# Changing a nanobody against a bacterial bAvd-like protein

The target, a bacterial bAvd-like domain-containing protein: MKKQELPIIQKTYDLIKWYVPILNRLPRHHRFQLGDRMVSELYGLLESLIAVRYQQQKVPQLKALNVRLDLLRYQTRLLLDFELVSIDRYRYASEQINGVGIDLGGWLKQQLTLGS

The starting binder, a 122-residue nanobody: QVQLVESGGGLVQAGGSLRLSCAASGSTISDYEIGWYRQAPGKQRELVAVITPNGKASYADSVEGRSTISSDNAKNTVYLQLSSLKPEDTAVYYCNALPVGYIYYGGNSSYWGQGTQVTVSS

Modelled complex:
């Protein structure tokens, strides 16, 4: 039975389902350096978002996640620069990452308001 | 936050050329990656070209060799030059601004202009 998820967790889960298979099919020499780093970042993002739900002090974790999203944006741009993904895949990934970033910013704003 | 206005569309004969403009206001285009899309009647919107803030361009296969995307930061404008136009290029052309850094609260994942019509007659 499926429960209603937080939008940010659903977006991140869907991004992983889409992105990880692409990263796992990169040419070998890019896969071990860039691909594996990106897969680890994606799984880590989901794990940290789930963990934040159970923390009393959420602001430090939410700020750290914003930095990790920015790292993922740069890694996504490297895929395009190395000609490892199509322009369509690059643009889609970038839009999905920004969508997660918007929700993260909203969650952080909510927590900062509560802490005042 | 950024507002985009496309211009330069119109009616042109096959084999002709057009230069489309995407003028930005409210923010500098250097904070965005700008993409041009097009949508023909009854079809899905498709990506045509992308330019990064540092000027790197990438093109869809359908327009490669027939298009050039460029930016002019001083005019806060991105251009799409289309040449060797075909009736199949008939569409509404949209520009889209994708933020390339920190996302401010309450923003969009990307921003759309209203579009400019390009019609290519045979």
């Amino acid at each position: 039975m499926k429960k209603q998820e937080l939008p940010i967790i659903q977006k991140t889960y869907d991004l992983i389902k889409w992105y990880v298979p692409i990263l796992n099919r990169l040419p070998r020499h890019h896969r071990f350096q860039l691909g594996d780093r990106m897969v680890s970042e994606l799984y880590g993002l989901l794990e940290s978002l789930i963990a934040v739900r159970y923390q009393q002090q959420k602001v430090p974790q939410l700020k750290a996640l914003n930095v990790r999203l920015d790292l993922l944006r740069y890694q996504t741009r490297l895929l395009l620069d190395f000609e490892l993904v199509s322009i369509d895949r690059y643009r889609y990934a970038s839009e999905q990452i920004n969508g997660v970033g918007i929700d993260l910013g909203g969650w952080l704003k909510q927590q900062l308001t509560l802490g005042s | 936050q950024v507002q985009l206005v496309e211009s330069g569309g119109g009616l042109v004969q096959a084999g002709g050329s057009l230069r489309l403009s995407c003028a930005a206001s409210g923010s500098t285009i250097s904070d965005y990656e700008i993409g041009w899309y097009r949508q023909a009647p009854g079809k899905q919107r498709e990506l045509v070209a992308v330019i990064t803030p540092n000027g790197k361009a990438s093109y869809a296969d359908s327009v490669e060799g027939r298009s050039t995307i460029s930016s002019d930061n001083a005019k806060n404008t991105v251009y799409l030059q289309l040449s060797s136009l075909k009736p199949e290029d008939t569409a509404v052309y949209y520009c889209n601004a994708l933020p390339v850094g920190y996302i401010y609260y309450g923003g969009n994942s990307s921003y759309w202009g209203q579009g400019t019509q390009v019609t290519v007659s045979s």

The site is mostly helical. The target's Ile87, Tyr90 and Arg91 meet the nanobody's CDR1, CDR2 and framework, while CDR3 reaches from Arg91 along to Asn98, Ile102 and Lys109. Numbering is sequential along each chain, with no antibody scheme applied.

Every structure and outcome here comes from computation, and no affinity has been measured. Each round changes binder residues in the running best and is compared with it.

Round 1. The binder gets tyrosine in place of Ser58, valine in place of Ala97 and isoleucine in place of Leu98. Ser58 rests on the target's Ile87, Ala97 grazes Arg91, and Leu98 lies against Arg91, Ser94 and Glu95. The set is predicted to be strongly deleterious. No reliable binding pose emerges, so crowding by the larger or differently branched side chains is only a guess.

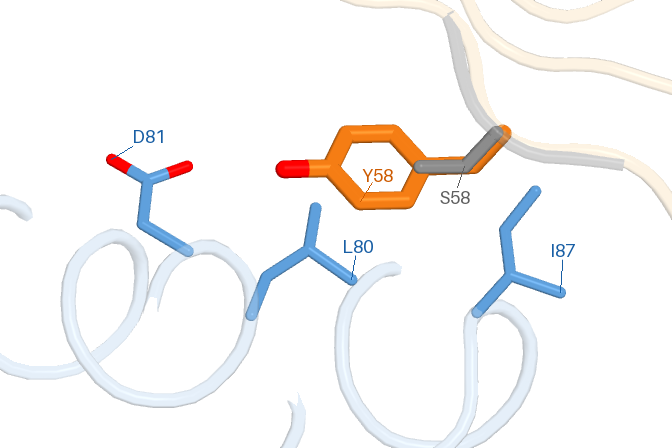
Tyrosine in place of Ser58, laid onto the earlier pose near the target's Leu80, Asp81 and Ile87, with the old side chain gray, the new one orange and target residues blue. Here and below, any dashes link polar atoms that lie close in one sampled model; the text counts only contacts that most of the models share.

Round 2. Next come phenylalanine in place of Val50, serine in place of Asn96 and isoleucine in place of Leu98. Val50 touches the target's Ile87, while Asn96 and Leu98 both meet Arg91. Together they are predicted to be deleterious. Phe50 reaches more of the target and Ile98 keeps leucine's partners, but Ser96 retains only the backbone hydrogen bond to Arg91. Losing asparagine's other bond may be the cost.

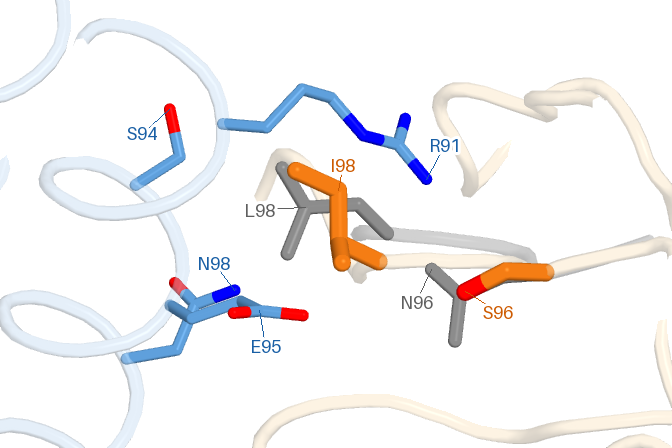
Isoleucine in place of Leu98 and serine in place of Asn96, with the target's Arg91, Ser94 and Glu95.

Round 3. This round puts asparagine in place of Glu33, proline in place of Asn108 and asparagine in place of Ser110. Glu33 bonds with the target's Tyr90 and Arg91, Asn108 brushes Ile102, and Ser110 hydrogen-bonds to Glu95. A strongly deleterious effect is predicted, and the binder cannot be placed with confidence. Removing an acid beside arginine or stiffening CDR3 could each be responsible.

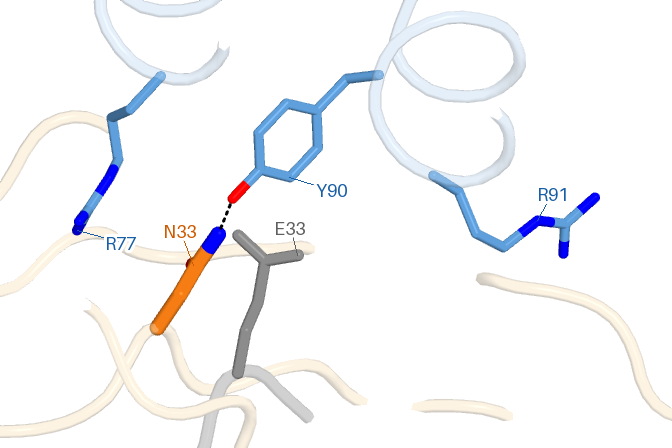
Asparagine in place of Glu33, with the target's Arg77, Tyr90 and Arg91.

Round 4. The single change is serine in place of Tyr105, which lies against the target's Gly105 and Lys109. It is predicted to be neutral. Serine keeps the glycine contact and gives up the lysine, suggesting that the ring contributes little.

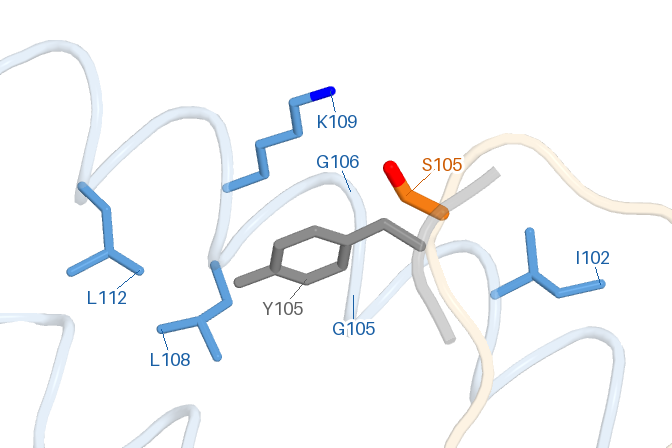
Serine in place of Tyr105, with the target's Gly105, Gly106 and Lys109.

Round 5. The binder takes glutamine in place of Ile34, phenylalanine in place of Gly107 and isoleucine in place of Asn108. Ile34 only skims the target's Arg91, and the other two skim Ile102. The combination is predicted to be deleterious. The new residues stay just as peripheral, but binder Lys56 loses its salt bridge to Asp81 and Tyr105 slips off the target. The harm may be indirect.

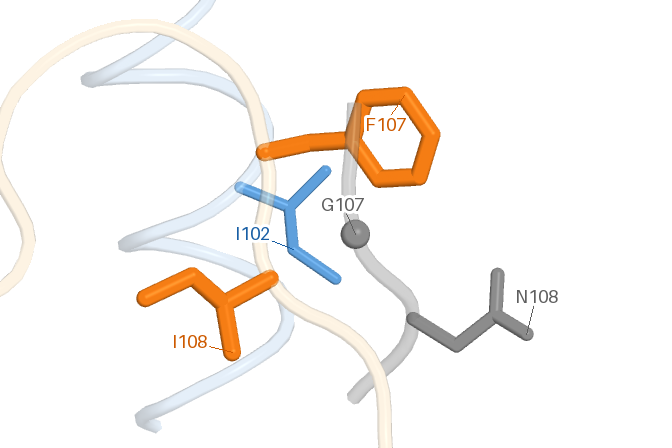
Phenylalanine in place of Gly107 and isoleucine in place of Asn108, near the target's Ile102.

Round 6. Here phenylalanine goes in place of Ile34, which hardly reaches the target's Arg91. The change is predicted to be beneficial, and Phe34 is carried forward. It makes no new target contact, and some CDR3 packing is lost, so contacts do not explain the gain. Position 34 usually faces a nanobody's core, where a hydrophobic ring might steady CDR1.

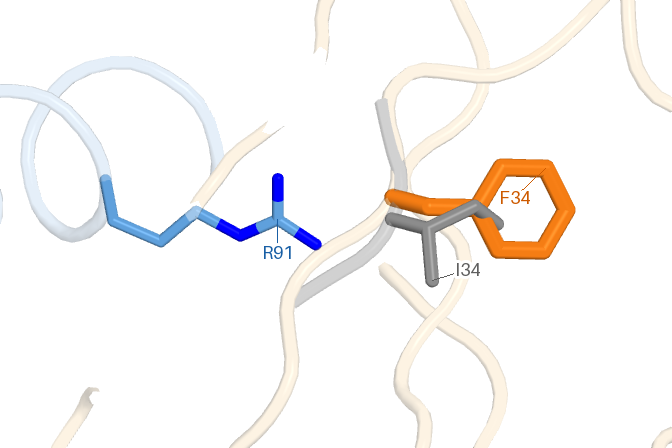
Phenylalanine in place of Ile34, near the target's Arg91.

Round 7. The changes are histidine in place of Phe34 and aspartate in place of Ser110, which lightly touch the target's Arg91 and Glu95, respectively. The pair is predicted to be strongly deleterious. Asp110 puts negative charge beside Glu95, and binder Asn96 and Gly101 lose backbone hydrogen bonds to the target's Arg91 and Arg73. Repulsion is a likely cause, though the more polar residue at 34 may share the blame.

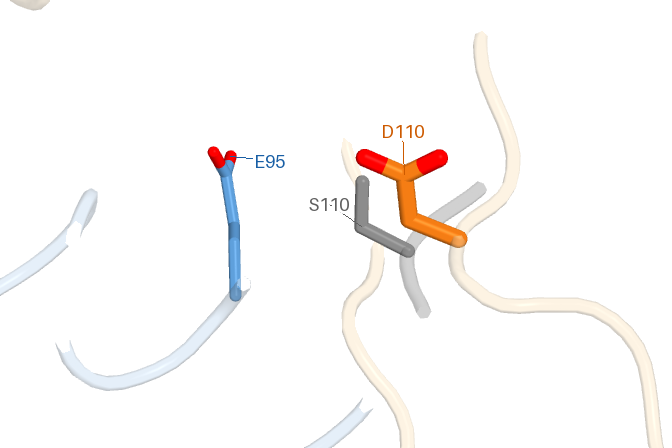
Aspartate in place of Ser110, with the target's Glu95.

Round 8. CDR2 receives valine in place of Pro53, which has no steady target contact, and alanine in place of Ser58, which grazes the target's Leu80 and Ile87. Predicted to be beneficial, both join the running best. Ala58 settles on Leu80 and Val53 approaches Arg77. Binder Thr52 now meets Tyr90, and Glu33 switches its salt bridge from Arg91 to Arg77. A methyl group plausibly suits the hydrophobic patch, though either change could drive the gain.

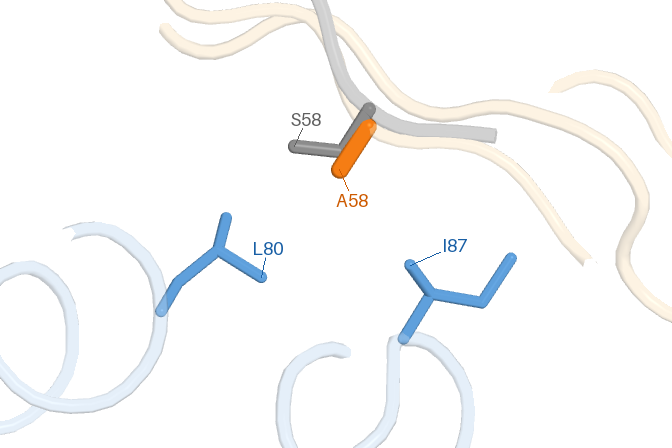
Alanine in place of Ser58, with the target's Leu80 and Ile87.

Round 9. This variant has glutamate in place of Val53 and serine in place of Gly107, positions that brush the target's Arg77 and Ile102, respectively. The predicted effect is neutral. Glu53 forms a salt bridge with Arg77 and other polar links appear, while binder Thr52 leaves Tyr90. The new charge pairs may only repay the cost of shedding water.

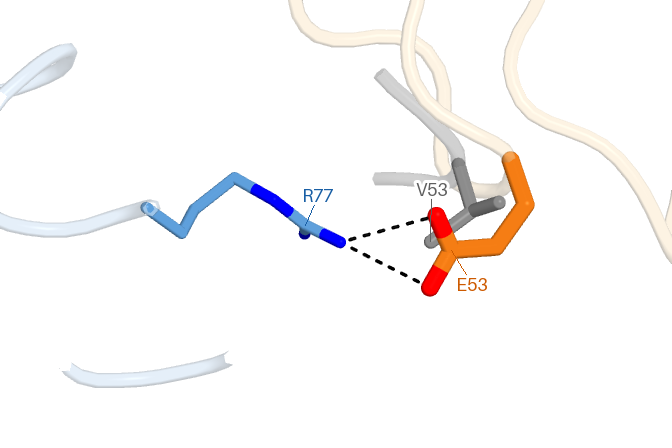
Glutamate in place of Val53, with the target's Arg77.

Round 10. In go serine in place of Gly35, asparagine in place of Tyr59 and aspartate in place of Leu98. The first two skim the target's Arg91 and Ile87, while Leu98 covers Arg91, Ser94, Glu95 and Asn98. The result is predicted to be deleterious. Asp98 pairs with Arg91 but gives up leucine's broad packing, probably a poor trade so near the acidic Glu95. The other changes may also count.

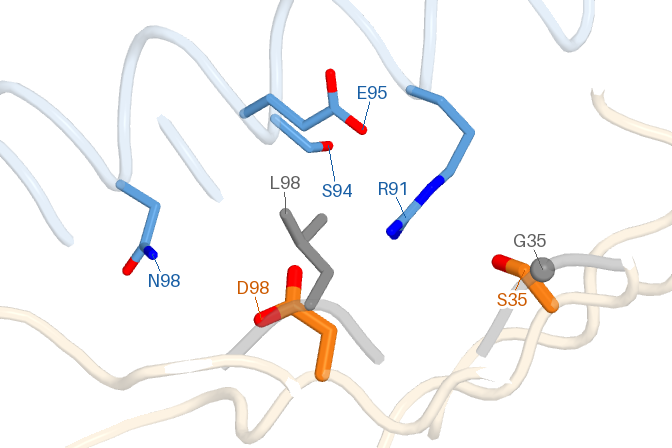
Aspartate in place of Leu98 and serine in place of Gly35, with the target's Arg91, Ser94, Glu95 and Asn98.

Round 11. CDR3 gets tryptophan in place of Tyr102, leucine in place of Tyr105 and aspartate in place of Gly107. Tyr102 leans on the target's Asn66, Tyr105 on Gly106 and Lys109, and Gly107 grazes Ile102. Overall the changes are predicted to be neutral. Trp102 extends to Val67, Leu105 has no lasting contact, and Asp107 stays peripheral. This stretch seems tolerant, although gains and losses could cancel.

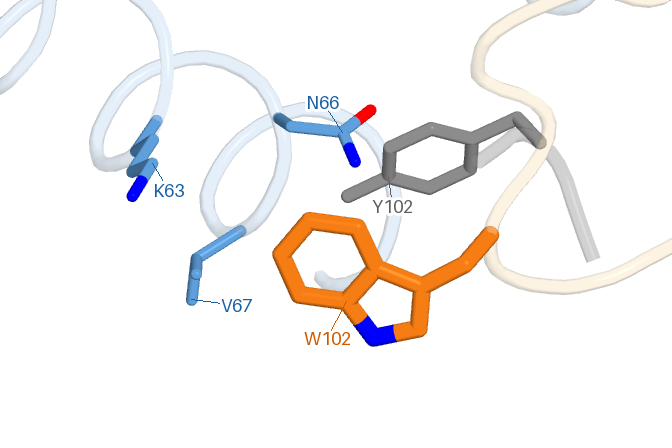
Tryptophan in place of Tyr102, with the old binder laid onto the new pose by the target's Asn66 and Val67.

Round 12. The binder carries aspartate in place of Glu33 and methionine in place of Leu98. Glu33 bonds with the target's Arg77, Tyr90 and Arg91, and Leu98 spans Arg91 to Asn98. This pairing is predicted to be neutral. The shorter Asp33 holds only Tyr90, while Met98 preserves most of leucine's packing, as expected of a flexible hydrophobic substitute.

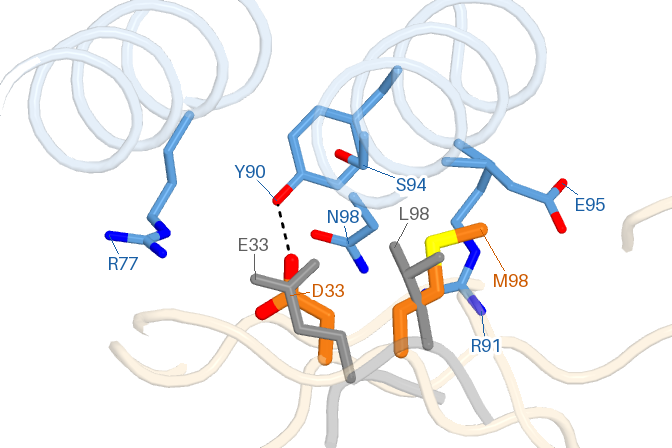
Methionine in place of Leu98 and aspartate in place of Glu33, with the target's Tyr90, Arg91, Ser94 and Glu95.

Round 13. Histidine goes in place of Tyr105, which rests on the target's Gly106 and Lys109. The prediction is neutral. His105 merely brushes the target's Ile102 and Gly105, further evidence that tyrosine's packing here is dispensable.

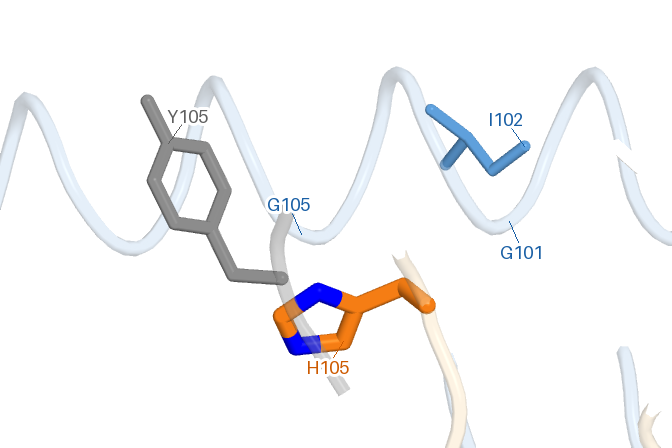
Histidine in place of Tyr105, with the old binder laid onto the new pose by the target's Ile102 and Gly105.

Round 14. This round brings serine in place of Val100, which grazes the target's Arg77, and proline in place of Tyr102, which lies on Asn66. The pair is predicted to be beneficial and is kept. Ser100 gains a backbone hydrogen bond to Arg77, Pro102 meets Asp70, and binder Ile103 regains the target's Gly101. Smaller residues may let the loop sit closer, with proline limiting its motion.

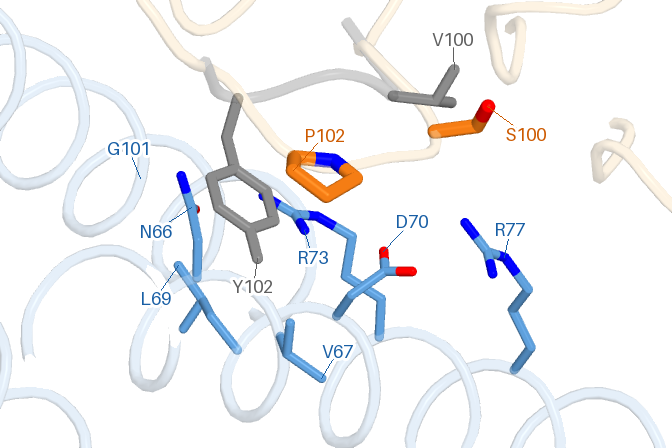
Proline in place of Tyr102 and serine in place of Val100, with the target's Asn66, Asp70, Arg73 and Arg77.

Round 15. Two starting residues return: serine in place of Ala58, now lightly touching the target's Leu80 and Ile87, and valine in place of Ser100, which bonds to Arg77. The reversal is predicted to be deleterious. Val100 loses that bond, and binder Val50 and Lys56 come off Ile87 and Leu80. This supports the earlier choices without showing which matters more.

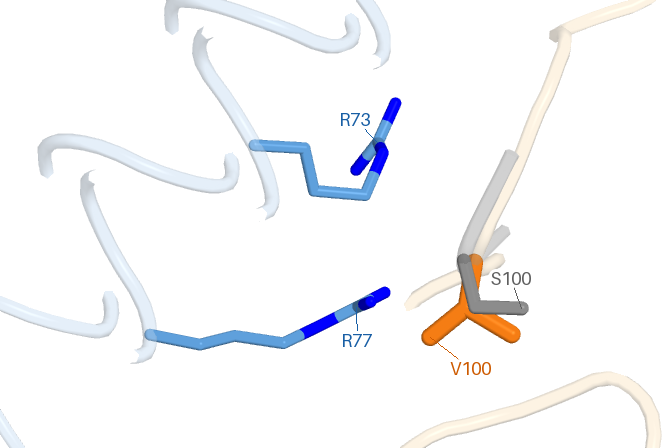
Valine in place of Ser100, with the target's Arg73 and Arg77.

Round 16. CDR3 takes leucine in place of Pro99, proline in place of Tyr104 and glycine in place of Tyr105. Pro99 makes a backbone hydrogen bond to the target's Asn98, Tyr104 skims Asn66, Gly105 and Leu108, and Tyr105 lies on Lys109 and Leu112. All three are carried forward, as the set is predicted to be beneficial. Leu99 keeps the bond, while the other two scarcely touch the target. Binder Glu33 moves from Arg77 back to Arg91 and leans on Tyr90, and Thr52 meets Arg77 as Ser100 loses its backbone bond there. A reshaped loop may seat the whole binder better.

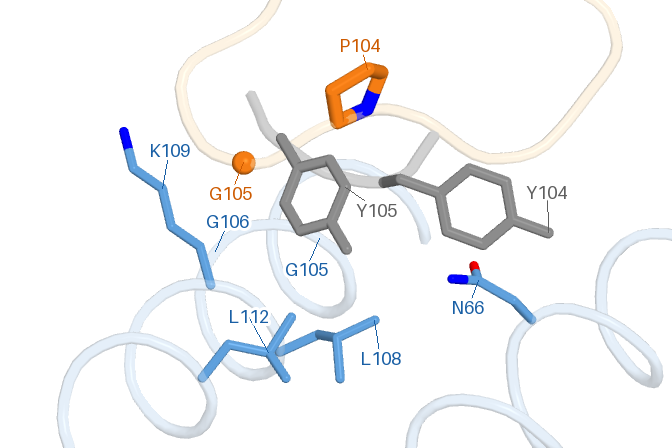
Glycine in place of Tyr105 and proline in place of Tyr104, with the target's Gly105, Leu108, Lys109 and Leu112.

Round 17. The changes are histidine in place of Tyr59 and alanine in place of Gly107, at the fringes of the target's Ile87 and Ile102, respectively. They are predicted to be neutral. His59 stays marginal and Ala107 has no steady contact, so little seems to be at stake.

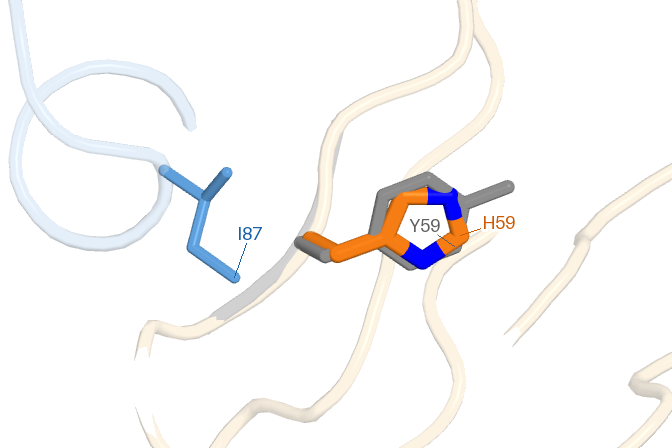
Histidine in place of Tyr59, near the target's Ile87.

Round 18. Aspartate goes in place of Glu33, this time alone. Glutamate hydrogen-bonds to and presses against the target's Tyr90, and forms a salt bridge with Arg91. Shortening it is predicted to be neutral. Asp33 keeps both Tyr90 interactions without the salt bridge, which suggests that the bridge is optional.

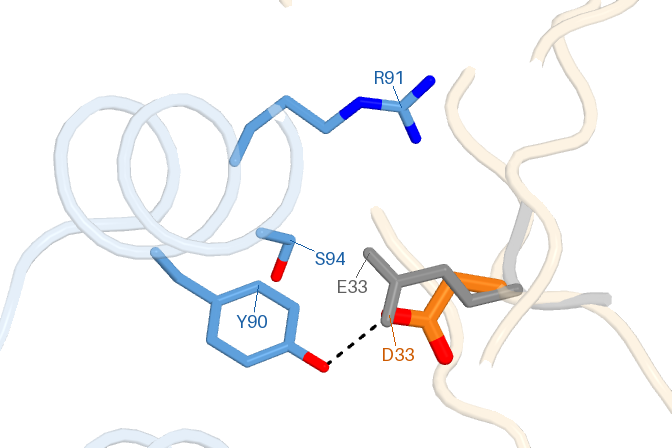
Aspartate in place of Glu33, with the target's Tyr90, Arg91 and Ser94.

Round 19. The binder gets threonine in place of Pro102, which now rests on the target's Asn66. A neutral effect is predicted. Thr102 makes the same contact, so proline's rigidity appears unnecessary here.

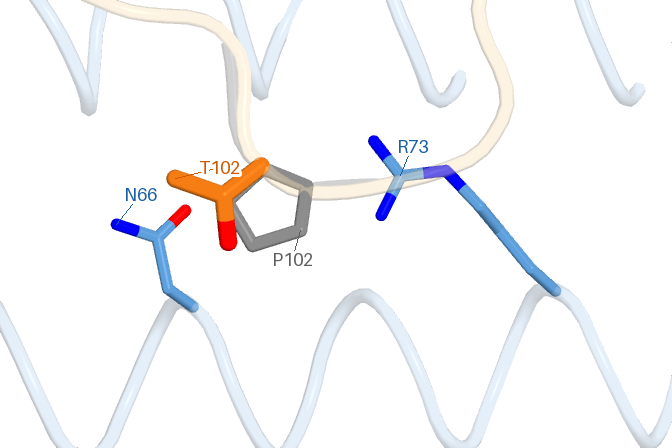
Threonine in place of Pro102, with the target's Asn66 and Arg73.

The overall best is the design from round 16: QVQLVESGGGLVQAGGSLRLSCAASGSTISDYEFGWYRQAPGKQRELVAVITVNGKAAYADSVEGRSTISSDNAKNTVYLQLSSLKPEDTAVYYCNALLSGPIPGGGNSSYWGQGTQVTVSS

It carries Phe34, Val53, Ala58, Leu99, Ser100, Pro102, Pro104 and Gly105. Its modelled interface is confident, and it is predicted to be far better than the start.

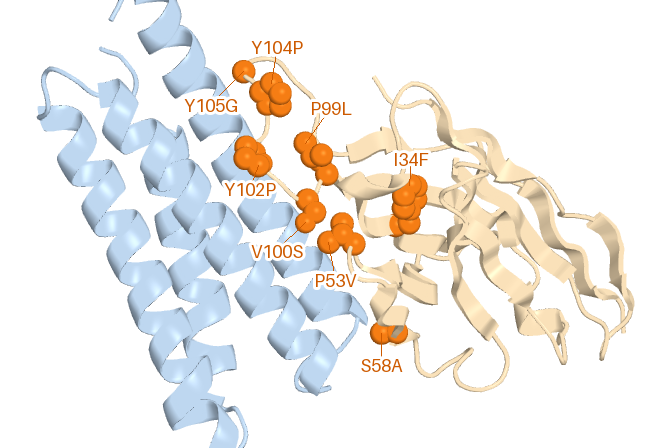
The whole final complex, with the target pale blue, the binder pale orange and side chains that differ from the start as orange spheres.

The predictions favor a binder built around the target's Tyr90 and Arg91. That means glutamate or aspartate at binder position 33 to hydrogen-bond with Tyr90, Tyr37 and Asn96 to bond with Arg91, and leucine or methionine at 98 to cover Arg91, Ser94 and Glu95. Alongside, the binder's nonpolar Leu47, Val50 and Ala58 suit the target's Leu80 and Ile87, with Phe34 probably supporting the fold.

In CDR3, the predictions favor serine at 100 facing the target's Arg77, backbone hydrogen bonds to its Arg73 and Asn98, and binder Ile103 against its Gly101 and Ile102. Positions 102 and 105 need no aromatic ring. The likely things to avoid, all inferred from combined changes, are an acid at 110 beside the target's Glu95, aspartate or isoleucine at 98, bulk at 58 and polar residues at 34. Extra salt bridges do not reliably improve the prediction.